User: What surface of bacterioferritin, the bacterial iron-storage protein, does this 67-residue minibinder cover?

Target: MKGNKTIISKLNQLLTQELTAMDIYFLHSRIYQDYGLTKLFERINHEMTDETGHASLLMERILFLEGMPELGTRAPYTLTTDVKEMIQVELNYEYENSKLLKEVIATCEAEKDFGTREIIMTLLKDTEEDHINWLETQLGLIDKIGIERYLQSASQP

Starting binder: GLSPEEREEIREEIRALRFDIRILSDWLRNGPPSAASEGEKRRVYRAFRRIRRKLIRRLEELRRLLQ

Modelled complex:
Amino acid sequence: MKGNKTIISKLNQLLTQELTAMDIYFLHSRIYQDYGLTKLFERINHEMTDETGHASLLMERILFLEGMPELGTRAPYTLTTDVKEMIQVELNYEYENSKLLKEVIATCEAEKDFGTREIIMTLLKDTEEDHINWLETQLGLIDKIGIERYLQSASQP
Amino acid sequence: GLSPEEREEIREEIRALRFDIRILSDWLRNGPPSAASEGEKRRVYRAFRRIRRKLIRRLEELRRLLQ
């Protein structure tokens, strides 16, 4: 089906963000694993897998609309090895992704592309209700019990 | 020796290690643009070189078990 060029362009912006999130989550999860923070490693590695699924859905939709997926582009992100800063980087990136998802939903409504809208609504739900919610909970725990007690808890399976 | 189940578990771990080593090697070679300071970049690169070395040692250990 020949799709709207504006929609395809927006889907490729989302794809770039999903691929960048995969990179962030891969890198951070291996640092958490190296630190012995097993709970963080397991969860963030799972988030990486979720982002892979999101990227796959975006690529399938772009191809269905007879667009070309952009696979070589990445957004910049902060490099750090401090655990609290790493969680904050993850959360900030999810906030940026949530913002773009909402912009794409609005564009889908304006262009009456309801098939794309349904796909993007699923990604938004996962992003806000699962990913953002969990990361906010982690930063809230750090604020309540301190980084040292948080790290002790995260080092246990 | 190793049971068929134990051999397959080792092969699965070898595949996972190869995947991680490839991604880390590619990142160390070509890493994406970053806003981080030179100090932050050096710390992250040092960490990933160390992690990659650990994974390579584990890979060689597992290969020896299958010999």

Expert: It covers a stretch of helix and a neighboring loop. The target's helix presents hydrophobic Phe26, Leu27 and Ile31 alongside charged Arg30 and Asp34. Its loop includes Tyr77, Leu79 and Thr80, with Glu85 just beyond. The binder meets this surface with two helices and the loop connecting them.

The structures here are computed, and every outcome comes from how a structure prediction model scores the interface, with nothing measured. Each mutant is built on and compared with the reference, the leading design at that point, which is initially the starting binder.

User: What does K54N do to the binder?

Expert: It scores far below the reference. Lys54, on the binder's second helix, forms a salt bridge with the target's Asp34, and with asparagine the model finds no reliable binding arrangement. A shorter, neutral side chain probably cannot replace that charge pairing.

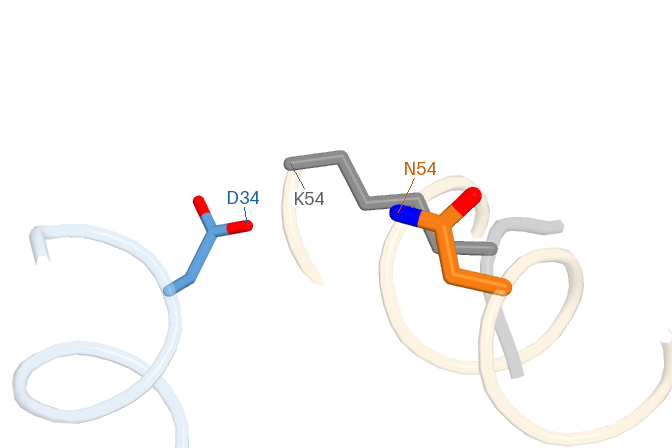
K54N beside the target's Asp34, with the old side chain in gray, the new one in orange and target residues in blue. The close-ups each come from a single predicted structure, whose polar contacts are dashed; a bond that most other predictions lack is treated as absent in the text.

User: How about I51R, a turn earlier on that helix?

Expert: This mutant also falls far below the reference. Ile51 rests against the target's Ile31 and Asp34, whereas the arginine version has no dependable placement. Although a positive charge near Asp34 might look attractive, the site seems to need compact hydrophobic contact with Ile31.

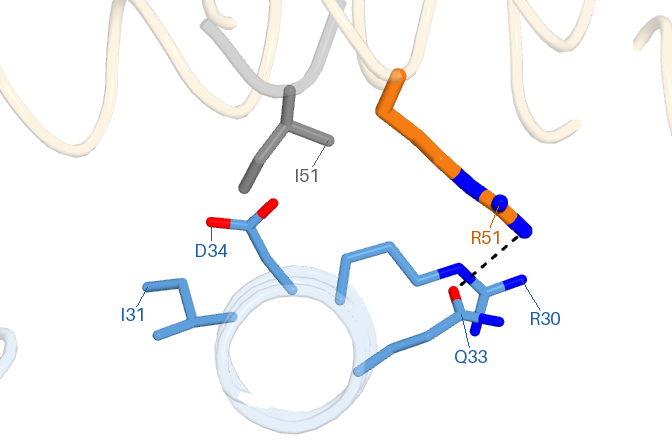
I51R with the target's Arg30, Ile31, Gln33 and Asp34.

User: And K54I?

Expert: The score drops far below the reference. Isoleucine cannot form lysine's salt bridge to the target's Asp34, and the predicted complex becomes uncertain. With both a polar and a hydrophobic replacement faring badly, lysine's charge and reach are the likely requirements. Lys54 stays.

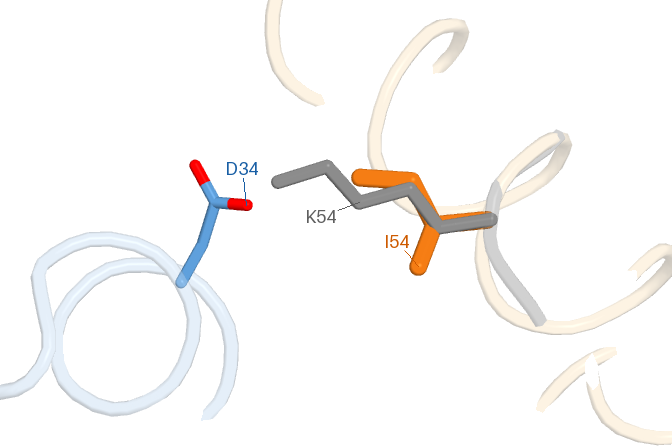
K54I laid onto the earlier design's pose, next to the target's Asp34.

User: What happens with L24V, on the first helix?

Expert: It lands far below the reference. Leu24 lies against the target's Phe26, and with valine the model cannot place the binder with confidence. Valine is shorter and branches right beside the backbone, which can be awkward in a helix, but this mutant alone cannot tell us whether either property is responsible.

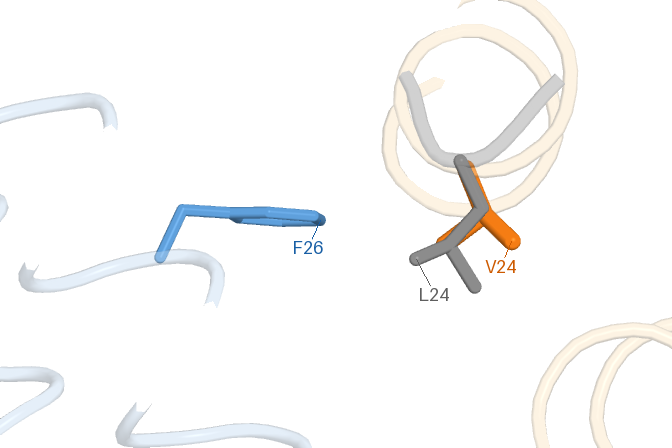
L24V and the target's Phe26.

User: How does E40R fare?

Expert: It scores above the reference. Glu40, on the binder's second helix, puts a negative charge close to the target's Glu85, while Arg40 forms a salt bridge with that residue. Turning repulsion into attraction plausibly explains the gain, and this mutant becomes the reference.

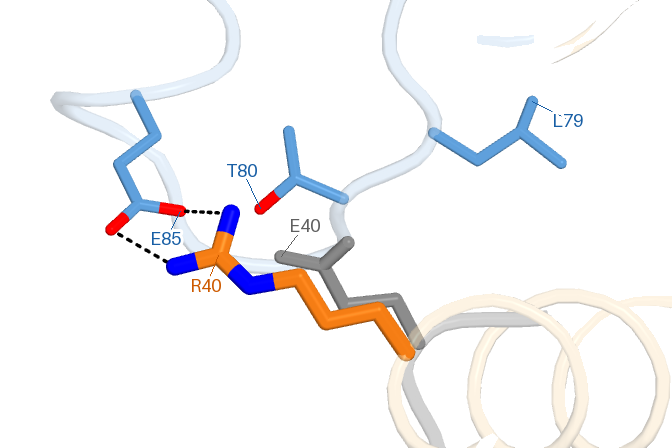
E40R with the target's Leu79, Thr80 and Glu85.

User: What does Y45F change?

Expert: The mutant comes out above the reference and is carried forward. At this second-helix position, tyrosine and phenylalanine both only graze the target's Leu79, although the binder's Arg40 now also leans against that leucine. Removing the hydroxyl may let nearby side chains settle differently, but the contacts of residue 45 itself do not explain the improvement.

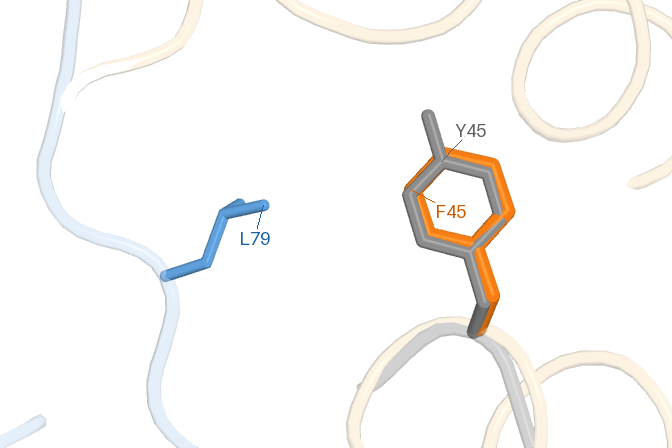
Y45F near the target's Leu79.

User: What about S34T+A36S, in the binder's loop?

Expert: Together they score above the reference. The binder's Ser34 touches the target in the starting model but has no consistent contact in the current reference. Thr34 hydrogen-bonds to the backbone of the target's Tyr77 and nestles against Leu79. Ala36 only brushes Leu79, whereas Ser36 hydrogen-bonds to its backbone. The binder's Pro33 also gains a backbone-to-backbone hydrogen bond with Tyr77.

Small hydroxyl-bearing residues appear well suited to the exposed backbone of this target loop. Neither replacement can be credited separately, and both enter the reference.

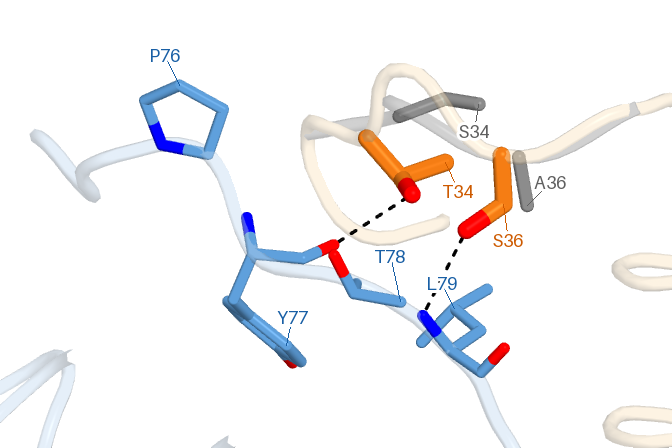
S34T+A36S along the target's Pro76, Tyr77, Thr78 and Leu79.

User: Does R29K make a difference?

Expert: It scores about level with the reference. Neither arginine nor lysine at this first-helix position keeps contact with the target, and the charge is the same, so little change is understandable. Arg29 is retained.

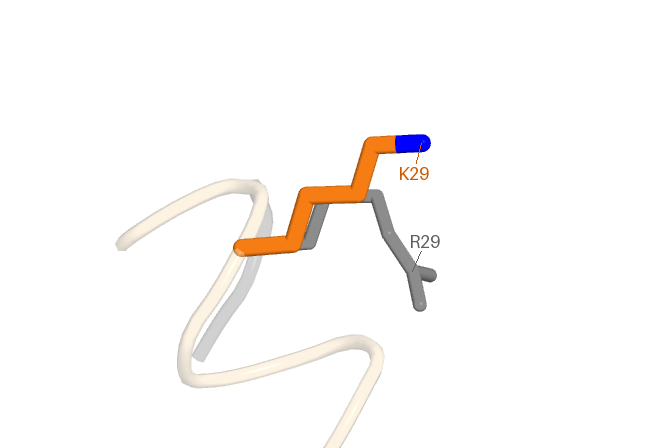
R29K, with no target residue close enough to be drawn.

User: What is the result for A35V+R50F?

Expert: The pair scores far below the reference. Ala35, in the binder's loop, lightly touches the target's Tyr77, and Arg50, on the second helix, forms a salt bridge with the target's Asp34. The mutant yields no trustworthy complex. Phenylalanine cannot supply that charge pairing, and valine might crowd the loop, so either or both could be responsible.

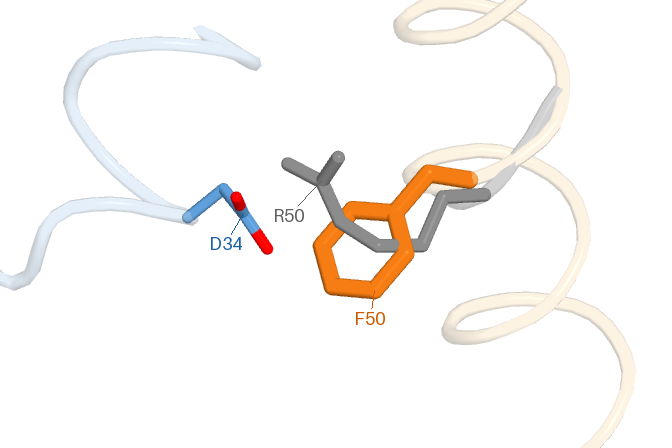
R50F laid onto the earlier design's pose, beside the target's Asp34.

User: And P32D+S36T?

Expert: These two put the design far below the reference. In the binder's loop, Pro32 sits against the target's Tyr77 and Leu79, and Ser36 bonds to the Leu79 backbone. After the replacements, the binder's position is unresolved. Aspartate brings charge to a hydrophobic contact, while threonine keeps the hydroxyl but adds a methyl group that may not fit. Their effects cannot be separated here.

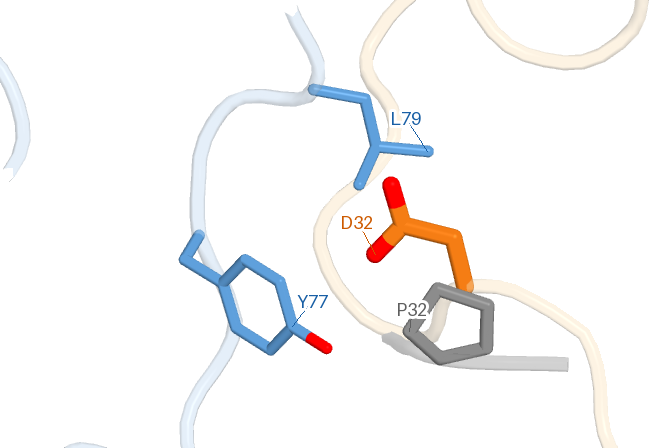
P32D laid onto the earlier design's pose, with the target's Tyr77 and Leu79.

User: How does S36I compare?

Expert: It scores far below the reference. Isoleucine touches the target's Leu79 but cannot make serine's hydrogen bond to its backbone. The losses spread: the binder's Thr34 gives up its bond to the Tyr77 backbone, Arg40 its bond to the target's Thr80, and Lys41 its contact with Leu79. A bulky, branched side chain here seems to disturb the fit between the two loops.

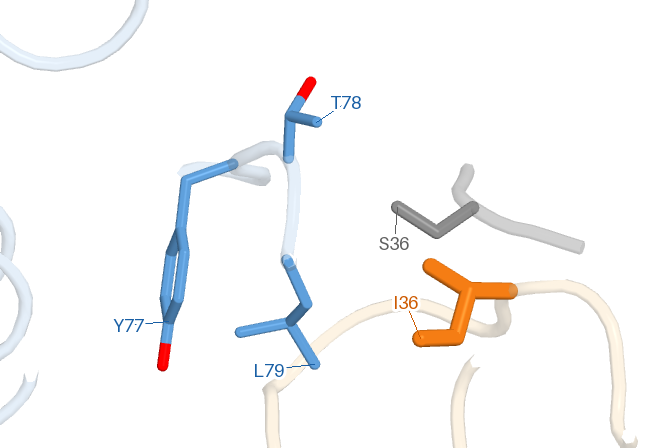
S36I against the target's Tyr77, Thr78 and Leu79.

User: What does F48Y do?

Expert: This one rises above the reference. Phe48, on the second helix, lies against the target's Leu27 and Ile31. Tyrosine keeps both contacts and adds a hydrogen bond to the Leu27 backbone. Elsewhere, the binder's Val44 gains contact with the target's Thr81, while Arg40 loses its bond to Thr80. The likely benefit is a polar anchor added without sacrificing the ring's hydrophobic fit. Tyr48 joins the reference.

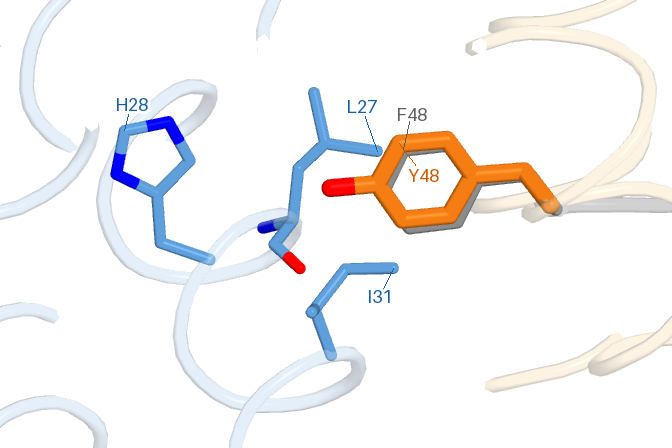
F48Y with the target's Leu27, His28 and Ile31.

User: What about P32V?

Expert: Its score is much the same as the reference's. Valine contacts the target's Tyr77 and Leu79 just as proline does, which suggests that a small hydrophobic side chain is enough and proline's rigid ring is dispensable. With no clear gain, Pro32 remains.

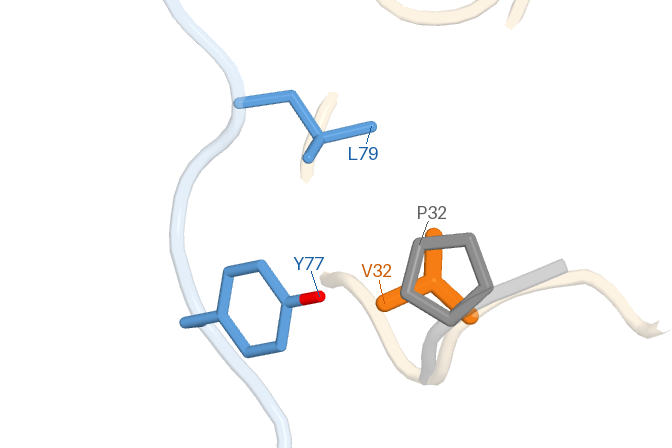
P32V beside the target's Tyr77 and Leu79.

User: And N30H?

Expert: It scores neither clearly above nor clearly below the reference. The binder's Asn30, on the first helix, has no lasting contact with the target, and histidine gains none. Asparagine is kept.

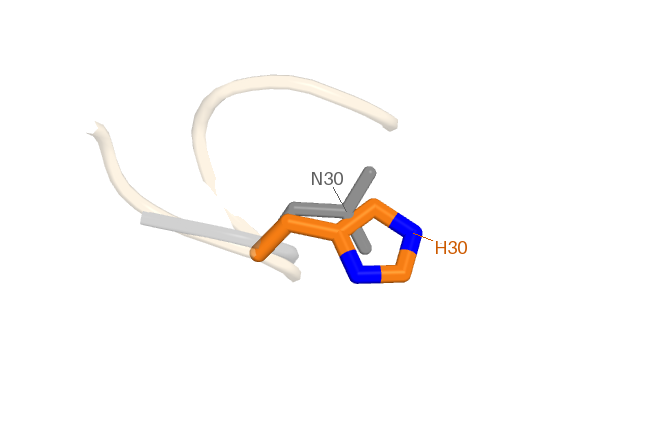
N30H, with no target residue near enough to appear.

User: How does S36P turn out?

Expert: It scores below the reference. Proline still touches the target's Leu79 but lacks serine's hydrogen bond to that backbone. The binder's Pro33 and Thr34 both lose their hydrogen bonds to the target's Tyr77, and Pro32 loses contact with it too, while Thr34 picks up the target's Pro76. As with isoleucine, replacing Ser36 appears to shift the neighboring residues, so the serine stays.

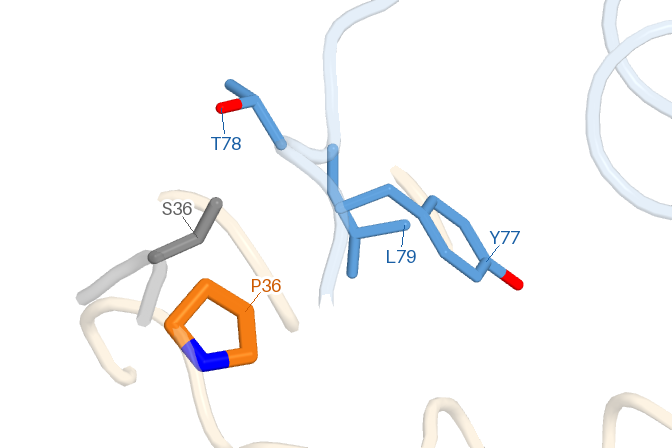
S36P with the target's Tyr77, Thr78 and Leu79.

User: What happens with Y48R?

Expert: The mutant sinks far below the reference. Tyr48 covers the target's Leu27 and Ile31 and bonds to the Leu27 backbone, but arginine leaves the model without a convincing complex. Arginine can donate hydrogen bonds, yet it is charged and flexible. Since phenylalanine also supports an interface here, a ring against this hydrophobic patch is probably the main need.

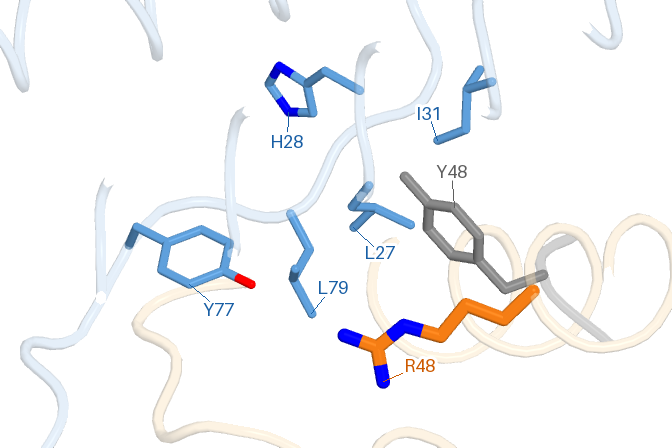
Y48R among the target's Leu27, His28, Ile31, Tyr77 and Leu79.

User: What about L24S?

Expert: It scores roughly even with the reference, and Leu24 is kept. Serine gives up leucine's contact with the target's Phe26, but the binder's Phe19 now meets that ring. The binder's Val44 gains contact with the target's Leu27, and Arg40 bonds to Thr80 while letting go of Leu79. Tyr48 loses its hydrogen bond to the Leu27 backbone.

The interface seems able to rearrange around the missing leucine. Lost contact with Phe26 is therefore not enough to explain L24V. Valine's branched shape may matter, though the contacts do not settle it.

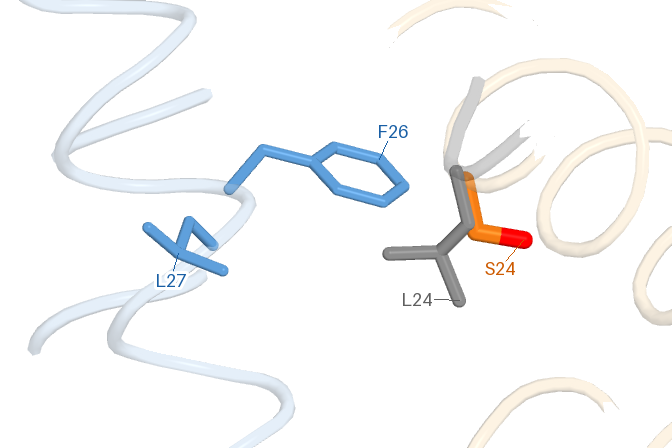
L24S near the target's Phe26 and Leu27.

User: Does R43E matter?

Expert: The score stays close to the reference's. Arg43, on the second helix, makes no regular contact with the target, and glutamate only skims the target's Thr81. Charge seems to count for little at this peripheral position, and the replacement is not adopted.

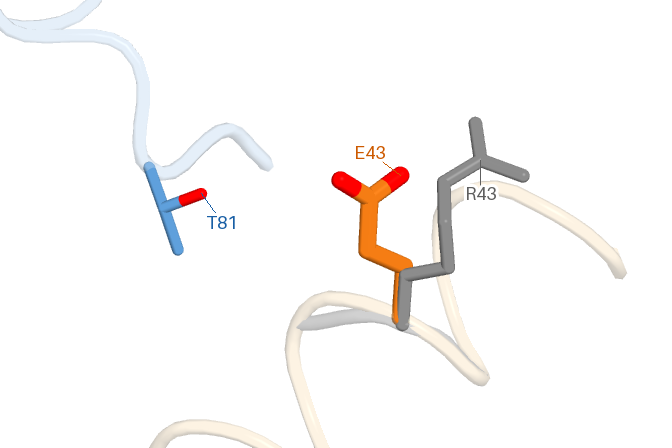
R43E beside the target's Thr81.

User: Which design comes out best overall?

Expert: The one carrying S34T+A36S+E40R+Y45F+F48Y. It scores far above the starting binder and has a confidently predicted interface, although whether it really binds is unknown.

Final binder: GLSPEEREEIREEIRALRFDIRILSDWLRNGPPTASSEGRKRRVFRAYRRIRRKLIRRLEELRRLLQ

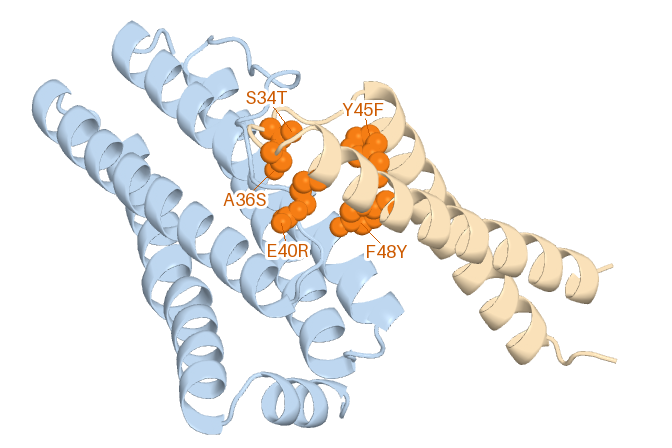
The whole final complex, with the target in pale blue, the binder in pale orange and side chains that differ from the start as orange spheres.

User: So what does this target want from a binder?

Expert: Along the target's helix, the predictions favor an aromatic ring at binder position 48, preferably tyrosine, which covers Leu27 and Ile31 and bonds to the backbone. They also favor hydrophobic Ile51 against the target's Ile31 and positive Lys54 opposite its Asp34. On the binder's first helix, Asp20 pairs with the target's Arg30, Ile23 and Leu24 meet Phe26, and Trp27 reaches Leu27, Tyr77 and Leu79. Of those four, only Leu24 is varied, and it tolerates serine but not valine.

Along the target's loop, the predictions favor a small hydrophobic residue at binder position 32 and the Thr34 and Ser36 combination, whose hydroxyl groups suit the backbone of Tyr77 and Leu79. The binder's Val44 adds contact with Leu79, Thr80 and Thr81, and Arg40 complements the target's Glu85. Phenylalanine is preferred to tyrosine at binder position 45, for unclear reasons, while positions 29, 30 and 43 look permissive.

The predictions argue against arginine at binder positions 48 and 51, a neutral residue at 54, a negative charge at 40, and isoleucine or proline at 36. A35V+R50F and P32D+S36T are also disfavored, though only as pairs.